Interviewer: What is the target, and where does the binder sit?

Designer: It is a blue light sensor protein from Sphingopyxis. The binder, a nanobody, is modelled against a mostly helical surface, along with a neighbouring loop and the target's C-terminal tip. All structures and binding outcomes here are computed estimates, not measurements.

Interviewer: The target sequence is: MLISTLYVSRSRIEPTRATAAIADLVEVSIANNLRRDITGALLFTGAHFAQILEGREDVITALMKSIGRDERHDQLTVINQAPLKERIFHDWALAYNGPSLFIARHVARVLASPPGVDKQRTARWLTDTMLELMTV

The starting nanobody is: QVQLVETGGGLVQPGGSLKLSCAASGSTFRIAAMGWYRQAPGKQRELVATMLRSGRIFSEDSVKGRFTISRDNAKNTVYLQMNSLKPEDTAVYYCNAMKRERILTDYWGQGTQVTVSS

Backbone model:
Amino acid sequence: MLISTLYVSRSRIEPTRATAAIADLVEVSIANNLRRDITGALLFTGAHFAQILEGREDVITALMKSIGRDERHDQLTVINQAPLKERIFHDWALAYNGPSLFIARHVARVLASPPGVDKQRTARWLTDTMLELMTV
Amino acid sequence: QVQLVETGGGLVQPGGSLKLSCAASGSTFRIAAMGWYRQAPGKQRELVATMLRSGRIFSEDSVKGRFTISRDNAKNTVYLQMNSLKPEDTAVYYCNAMKRERILTDYWGQGTQVTVSS
Repeated sequence: MLISTLYVSRSRIEPTRATAAIADLVEVSIANNLRRDITGALLFTGAHFAQILEGREDVITALMKSIGRDERHDQLTVINQAPLKERIFHDWALAYNGPSLFIARHVARVLASPPGVDKQRTARWLTDTMLELMTV
Repeated sequence: QVQLVETGGGLVQPGGSLKLSCAASGSTFRIAAMGWYRQAPGKQRELVATMLRSGRIFSEDSVKGRFTISRDNAKNTVYLQMNSLKPEDTAVYYCNAMKRERILTDYWGQGTQVTVSS
């Protein structure tokens, strides 16, 4: 079953090492995700990661366990996970690497939201925003 | 390859109003968002308001109800109407555009000074 998942996390990468660390992460991820038929987008804002992943449920589940063990970030929060009728992204890529306070603020609002309807609403806003920015 | 030119800054008394304008030129195809950031002396640049291509708007809580972002698509121009200005709104205001190229790329204007003082 094809699914889509969105997570956000806090970066543990030292700012002075970020350029090299992100380049290495992206290089490895492109190869691994292509092999596993995973598509999506990664955003990095200096302080946070946000990522949409599309693929087979069993493959995405295994990848999320590996992502959860990755020491380059913490406070990993799954924002949305749902069945997907067809892919939105044609490949997997780094879609943004920049100092966007707009995206960082959305992530912060999601993390601060109380569980329940408010968190679901803010998570849907983040999802819709990321998709809108990536599919222009 | 996108040029952003801000106008409309200046000196104004507390409680006053200003309207900022930012015109985009050059390769403006696939601009996904345009908006305004500000930076006060000694502080980090912060979001004021941004508008997505769809028309969805995001604003800093401290300016909600006082600042209004709008646009004119025919002119590739975004505006910031600033009302009920306070001394703490004093900053350089920067226009930002996020354009979808191979990745999303930020473009910035040179900034326009807004000073609110008696």

Numbering runs sequentially along each chain, not by an antibody scheme, and every substitution is in the binder. What does F58H do?

Designer: Predicted affinity is about the same, so the start remains the best design so far. In the binder's CDR2 loop, F58 rests against target F102, H106 and W125. Histidine keeps those neighbours and adds a hydrogen bond to H106, which suggests that one flat ring can stand in for the other.

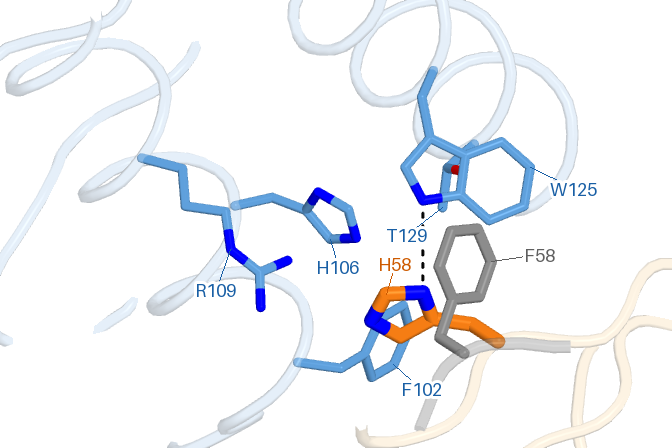
F58H near target F102, H106, R109, W125 and T129, with the old side chain gray, the new one orange and target residues blue. The close-ups each come from a single predicted structure, whose polar contacts are dashed; some don't hold up in repeat predictions, and the text doesn't count them.

Interviewer: What about M98D, in CDR3?

Designer: It is expected to reduce affinity greatly and is dropped. Methionine lies against target Y96, whereas the aspartate variant has no reliable predicted pose. A short, charged side chain is probably a poor replacement for a greasy one beside that ring.

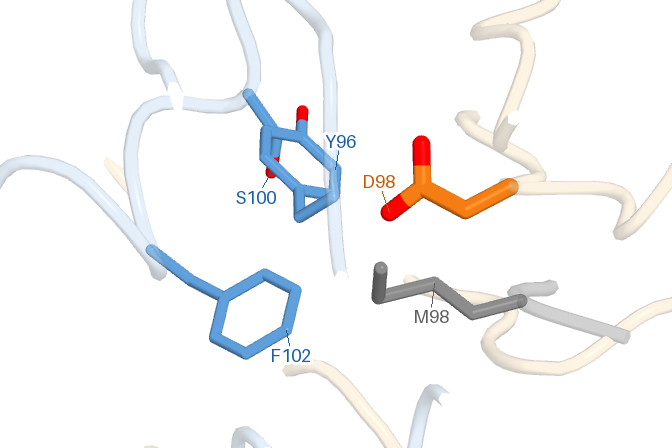
M98D with target Y96, S100 and F102.

Interviewer: And L52I with F58Y, both in CDR2?

Designer: That variant is a poorer predicted binder than the start. Isoleucine keeps target F102 and E132 but loses T129, while tyrosine hydrogen-bonds to T129 and gives up target W125. Binder S54 also loses its backbone hydrogen bond to target E132, and binder D61 its salt bridge to target R109. Either substitution could be responsible.

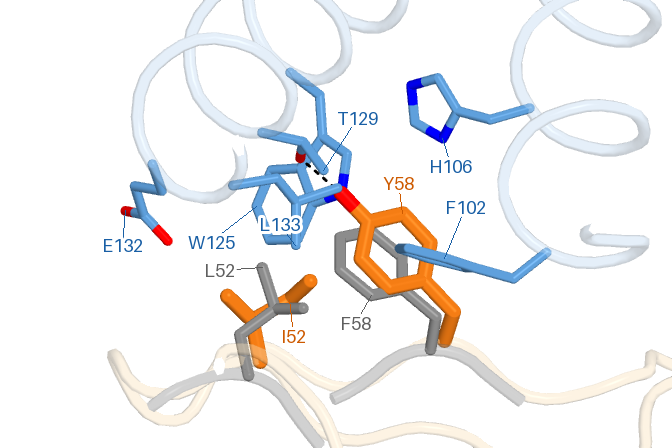
L52I and F58Y among target F102, H106, W125, T129 and E132.

Interviewer: How does I31Q with S59M fare?

Designer: It comes out level in the prediction, so the start stays. Binder I31 in CDR1 only grazes target V136, as S59 in CDR2 does target R109, and neither replacement makes a lasting contact. Gains and losses elsewhere in the interface may cancel.

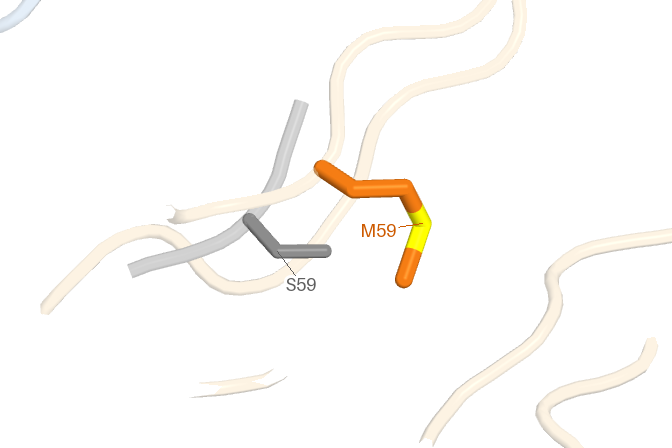
S59M, with no target residue near enough to draw.

Interviewer: What happens with L104I, in CDR3?

Designer: Expected affinity hardly moves, and leucine stays. Both isomers nestle against target Y96 and L133 and make a backbone-to-backbone hydrogen bond with target A95. Moving the side chain's branch point seems to matter little.

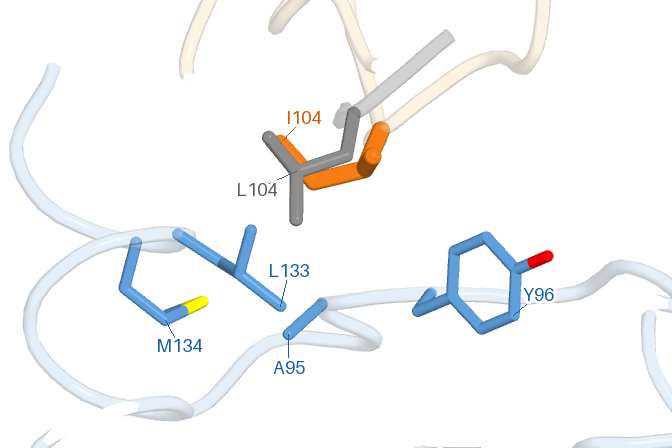
L104I beside target A95, Y96, L133 and M134.

Interviewer: And L104F?

Designer: This is expected to enhance affinity greatly, making it the best design so far. Phenylalanine still meets target Y96 and L133, but its backbone now pairs with target N97 instead of A95. Binder Y37 gains a hydrogen bond to the backbone of target F102, and binder F58 reaches target R105 and R109, though some contacts elsewhere go. The larger ring plausibly fills this hydrophobic patch better and reseats the nanobody.

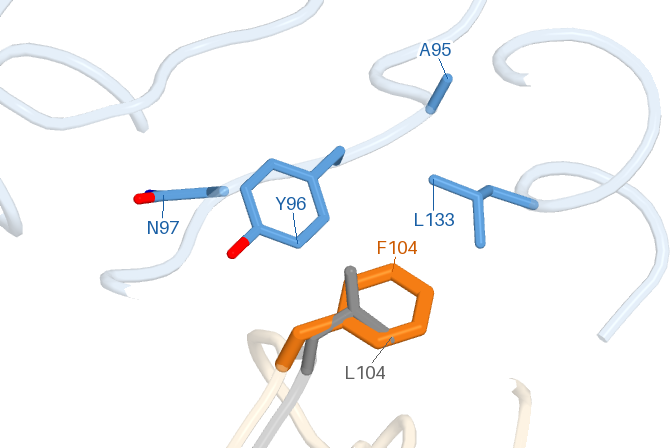
L104F with target A95, Y96, N97 and L133, the old binder laid onto the new pose.

Interviewer: From there, what do T50R and F104V do?

Designer: They come out far behind in the prediction and are discarded. Beforehand, T50 in CDR2 touches target F102, and F104 covers target Y96 and L133. Afterwards, the binder cannot be placed with confidence. Arginine may crowd F102, or valine may be too small, but this variant cannot separate the two.

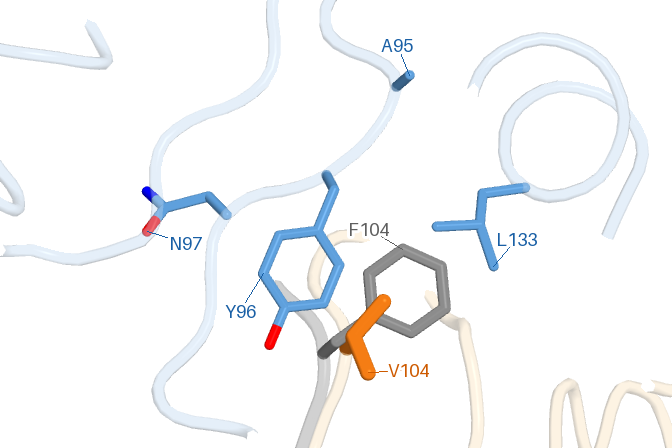
F104V laid onto the earlier design's pose, with target A95, Y96, N97 and L133.

Interviewer: What about R30H with I57L?

Designer: The pair gives a better predicted binder and joins F104 in the best design so far. In CDR1, R30 leans on target V136 and hydrogen-bonds to its backbone, while histidine merely brushes it. In CDR2, either residue at 57 only skims target W125. Binder K64 no longer sits near target R109, which might ease repulsion between positive charges, but the contacts don't clearly explain the gain.

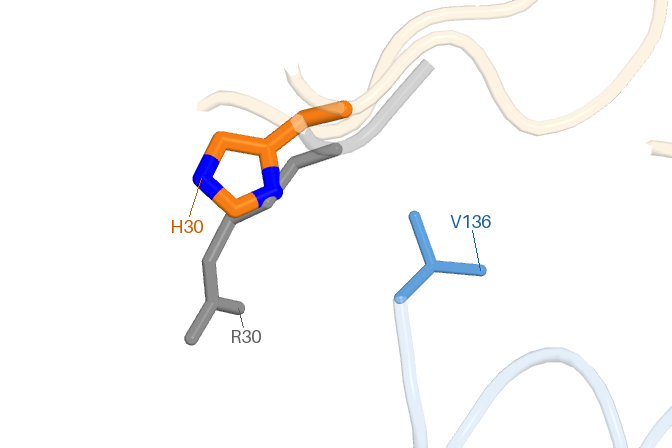
R30H next to target V136.

Interviewer: How do A33V and F58N compare with that?

Designer: Predicted affinity falls sharply, so neither is kept. Valine gives CDR1 a contact with target F102 that alanine lacks. However, F58 spans target H106, R109 and W125, and asparagine retains only H106. Losing the broad ring is a plausible cause, though valine may contribute.

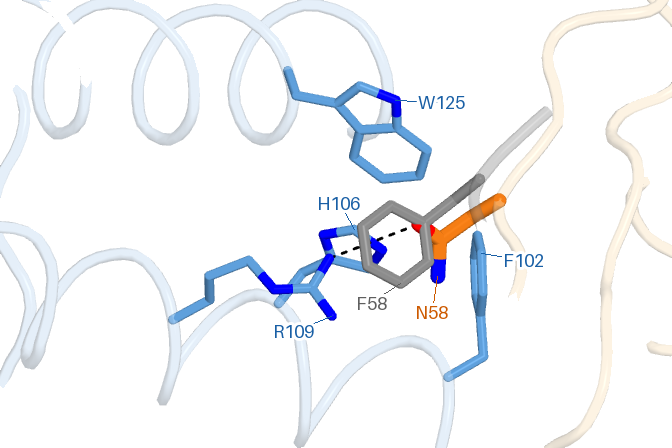
F58N with target F102, H106, R109 and W125.

Interviewer: And A32I alone?

Designer: It is a poorer predicted binder, so alanine stays. Both side chains touch target V136 from CDR1, and the contacts offer no explanation. There may be little room for extra bulk.

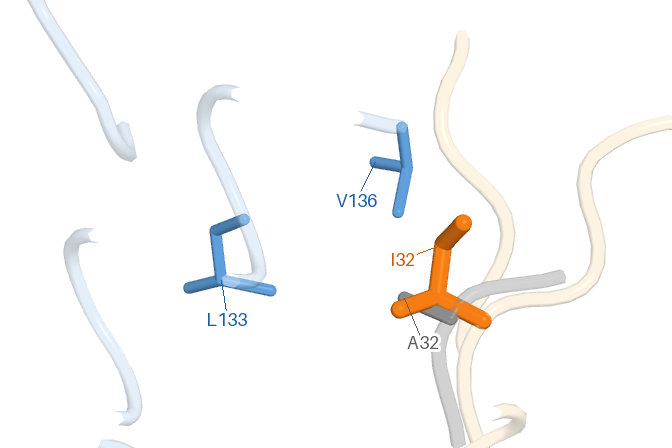
A32I beside target L133 and V136.

Interviewer: What comes of F58D with F104L?

Designer: They are expected to reduce affinity greatly and are set aside. Aspartate forms salt bridges with target R105 and R109 but loses the ring's contact with target W125. Leucine returns the backbone hydrogen bond from target N97 to A95. Undoing the earlier gain at 104 probably accounts for some of the drop, and the new charge pairs do not rescue it.

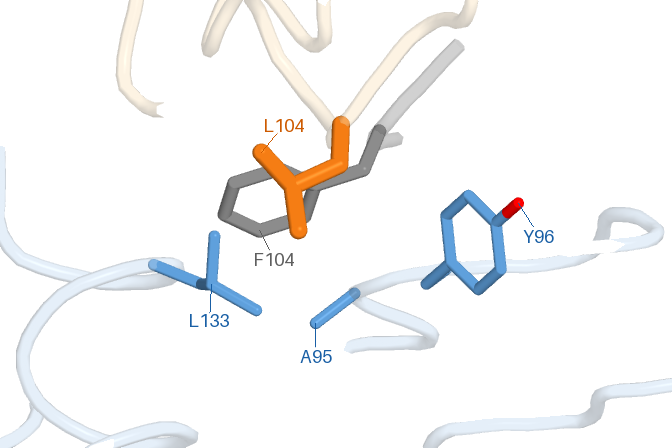
F104L with target A95, Y96 and L133, the old binder laid onto the new pose.

Interviewer: And A32P with F58L?

Designer: In the prediction, this variant lands far behind the best design so far. Proline keeps target V136 and adds L133. Leucine trades target H106 and W125 for F102 and R105, keeping R109. Nearby, binder R56 gains a salt bridge to target D128 but loses hydrogen bonds to target T129 and the W125 backbone. CDR2 may be seated less well, through either substitution.

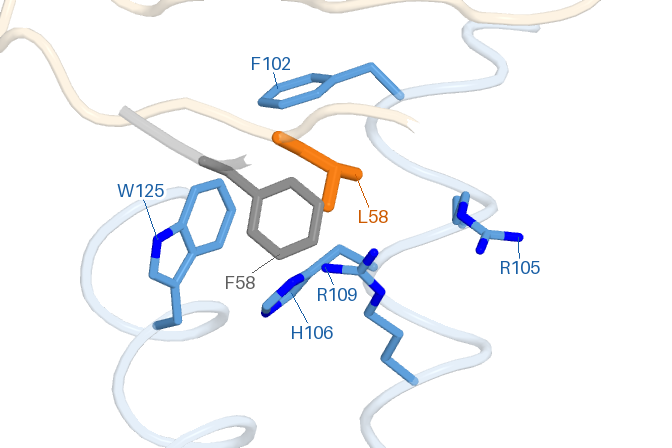
F58L among target F102, R105, H106, R109 and W125.

Interviewer: What about I103D and F104Y, in CDR3?

Designer: Together they are expected to enhance affinity, and both enter the best design so far. Tyrosine preserves the ring's contacts with target Y96 and L133 and the backbone pairing with target N97. It adds a hydrogen bond to the L133 backbone, presumably through its hydroxyl, and binder R100 bonds to that backbone too. At binder position 103, aspartate keeps target N97 but lets go of G98. The added bonds could explain the gain, though neither substitution is tested alone.

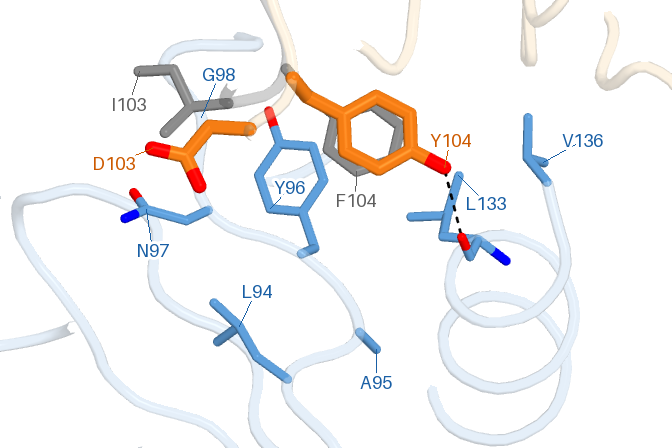
I103D and F104Y with target Y96, N97, G98, L133 and their neighbours.

Interviewer: How does L52P fare?

Designer: It is a far poorer predicted binder, so leucine stays. L52 sits against target F102 and E132, but with proline no dependable pose emerges. Proline likely removes that packing and distorts CDR2, since it restricts the backbone and cannot donate a backbone hydrogen bond.

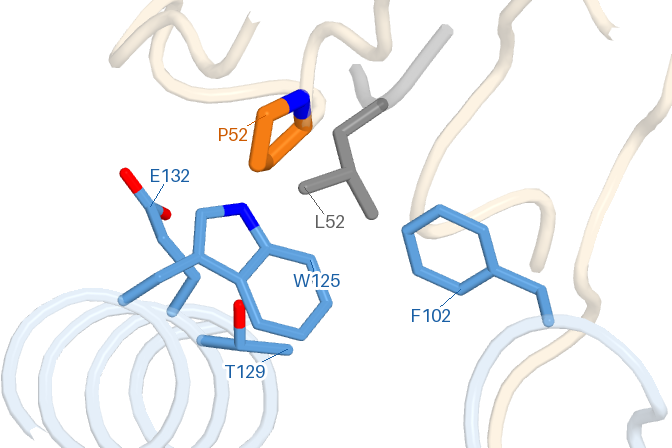
L52P with target F102, W125, T129 and E132.

Interviewer: And its neighbour, R53L?

Designer: Predicted affinity is essentially unchanged, and arginine is retained. It makes only glancing contact with target E132 and V136, and leucine just brushes E132, so this side chain seems to contribute little.

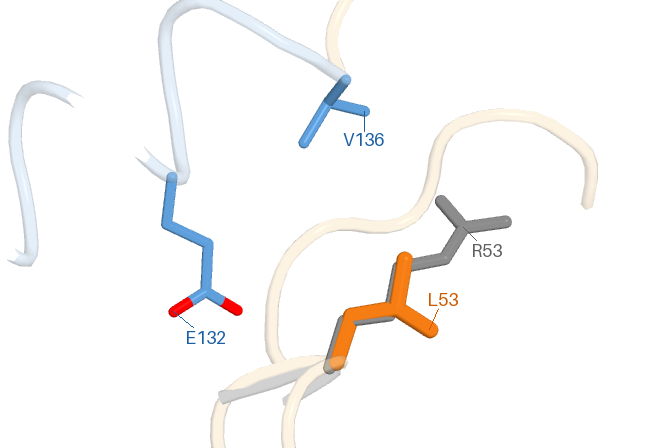
R53L near target E132 and V136.

Interviewer: Which design is best overall?

Designer: The one carrying R30H, I57L, I103D and L104Y. It is a far better predicted binder than the start, with a confidently modelled interface.

Its sequence is: QVQLVETGGGLVQPGGSLKLSCAASGSTFHIAAMGWYRQAPGKQRELVATMLRSGRLFSEDSVKGRFTISRDNAKNTVYLQMNSLKPEDTAVYYCNAMKRERDYTDYWGQGTQVTVSS

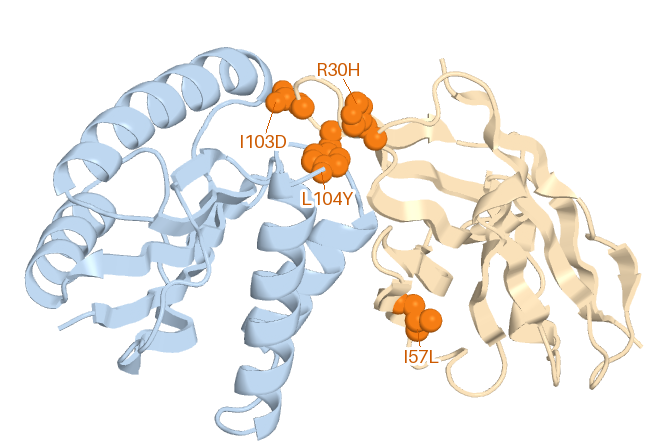
The final complex, with the target pale blue, the binder pale orange and side chains that differ from the start as orange spheres.

Interviewer: So what does this target want from a binder?

Designer: The predictions most clearly favor an aromatic ring at binder 104, against target Y96 and L133, with its backbone paired to target N97. Tyrosine there does best, in company with aspartate at binder 103. Histidine at binder 30 and leucine at 57 are favored as a pair, for unclear reasons.

They also favor keeping the binder's hydrophobic L52 and M98, its small A32 beside target V136, and a phenylalanine or histidine ring at 58 beside target H106. Around these, binder Y37, L47 and T50 meet target F102, binder S54 and R56 make polar bonds to target E132, and binder E60 pairs with target R105. Binder 31, 53 and 59 appear more tolerant.

The predictions argue against aspartate at binder 98, proline at 52 and isoleucine at 32. With less certainty, because the substitutions come in pairs, they also discourage removing the ring at 58 or combining arginine at 50 with valine at 104.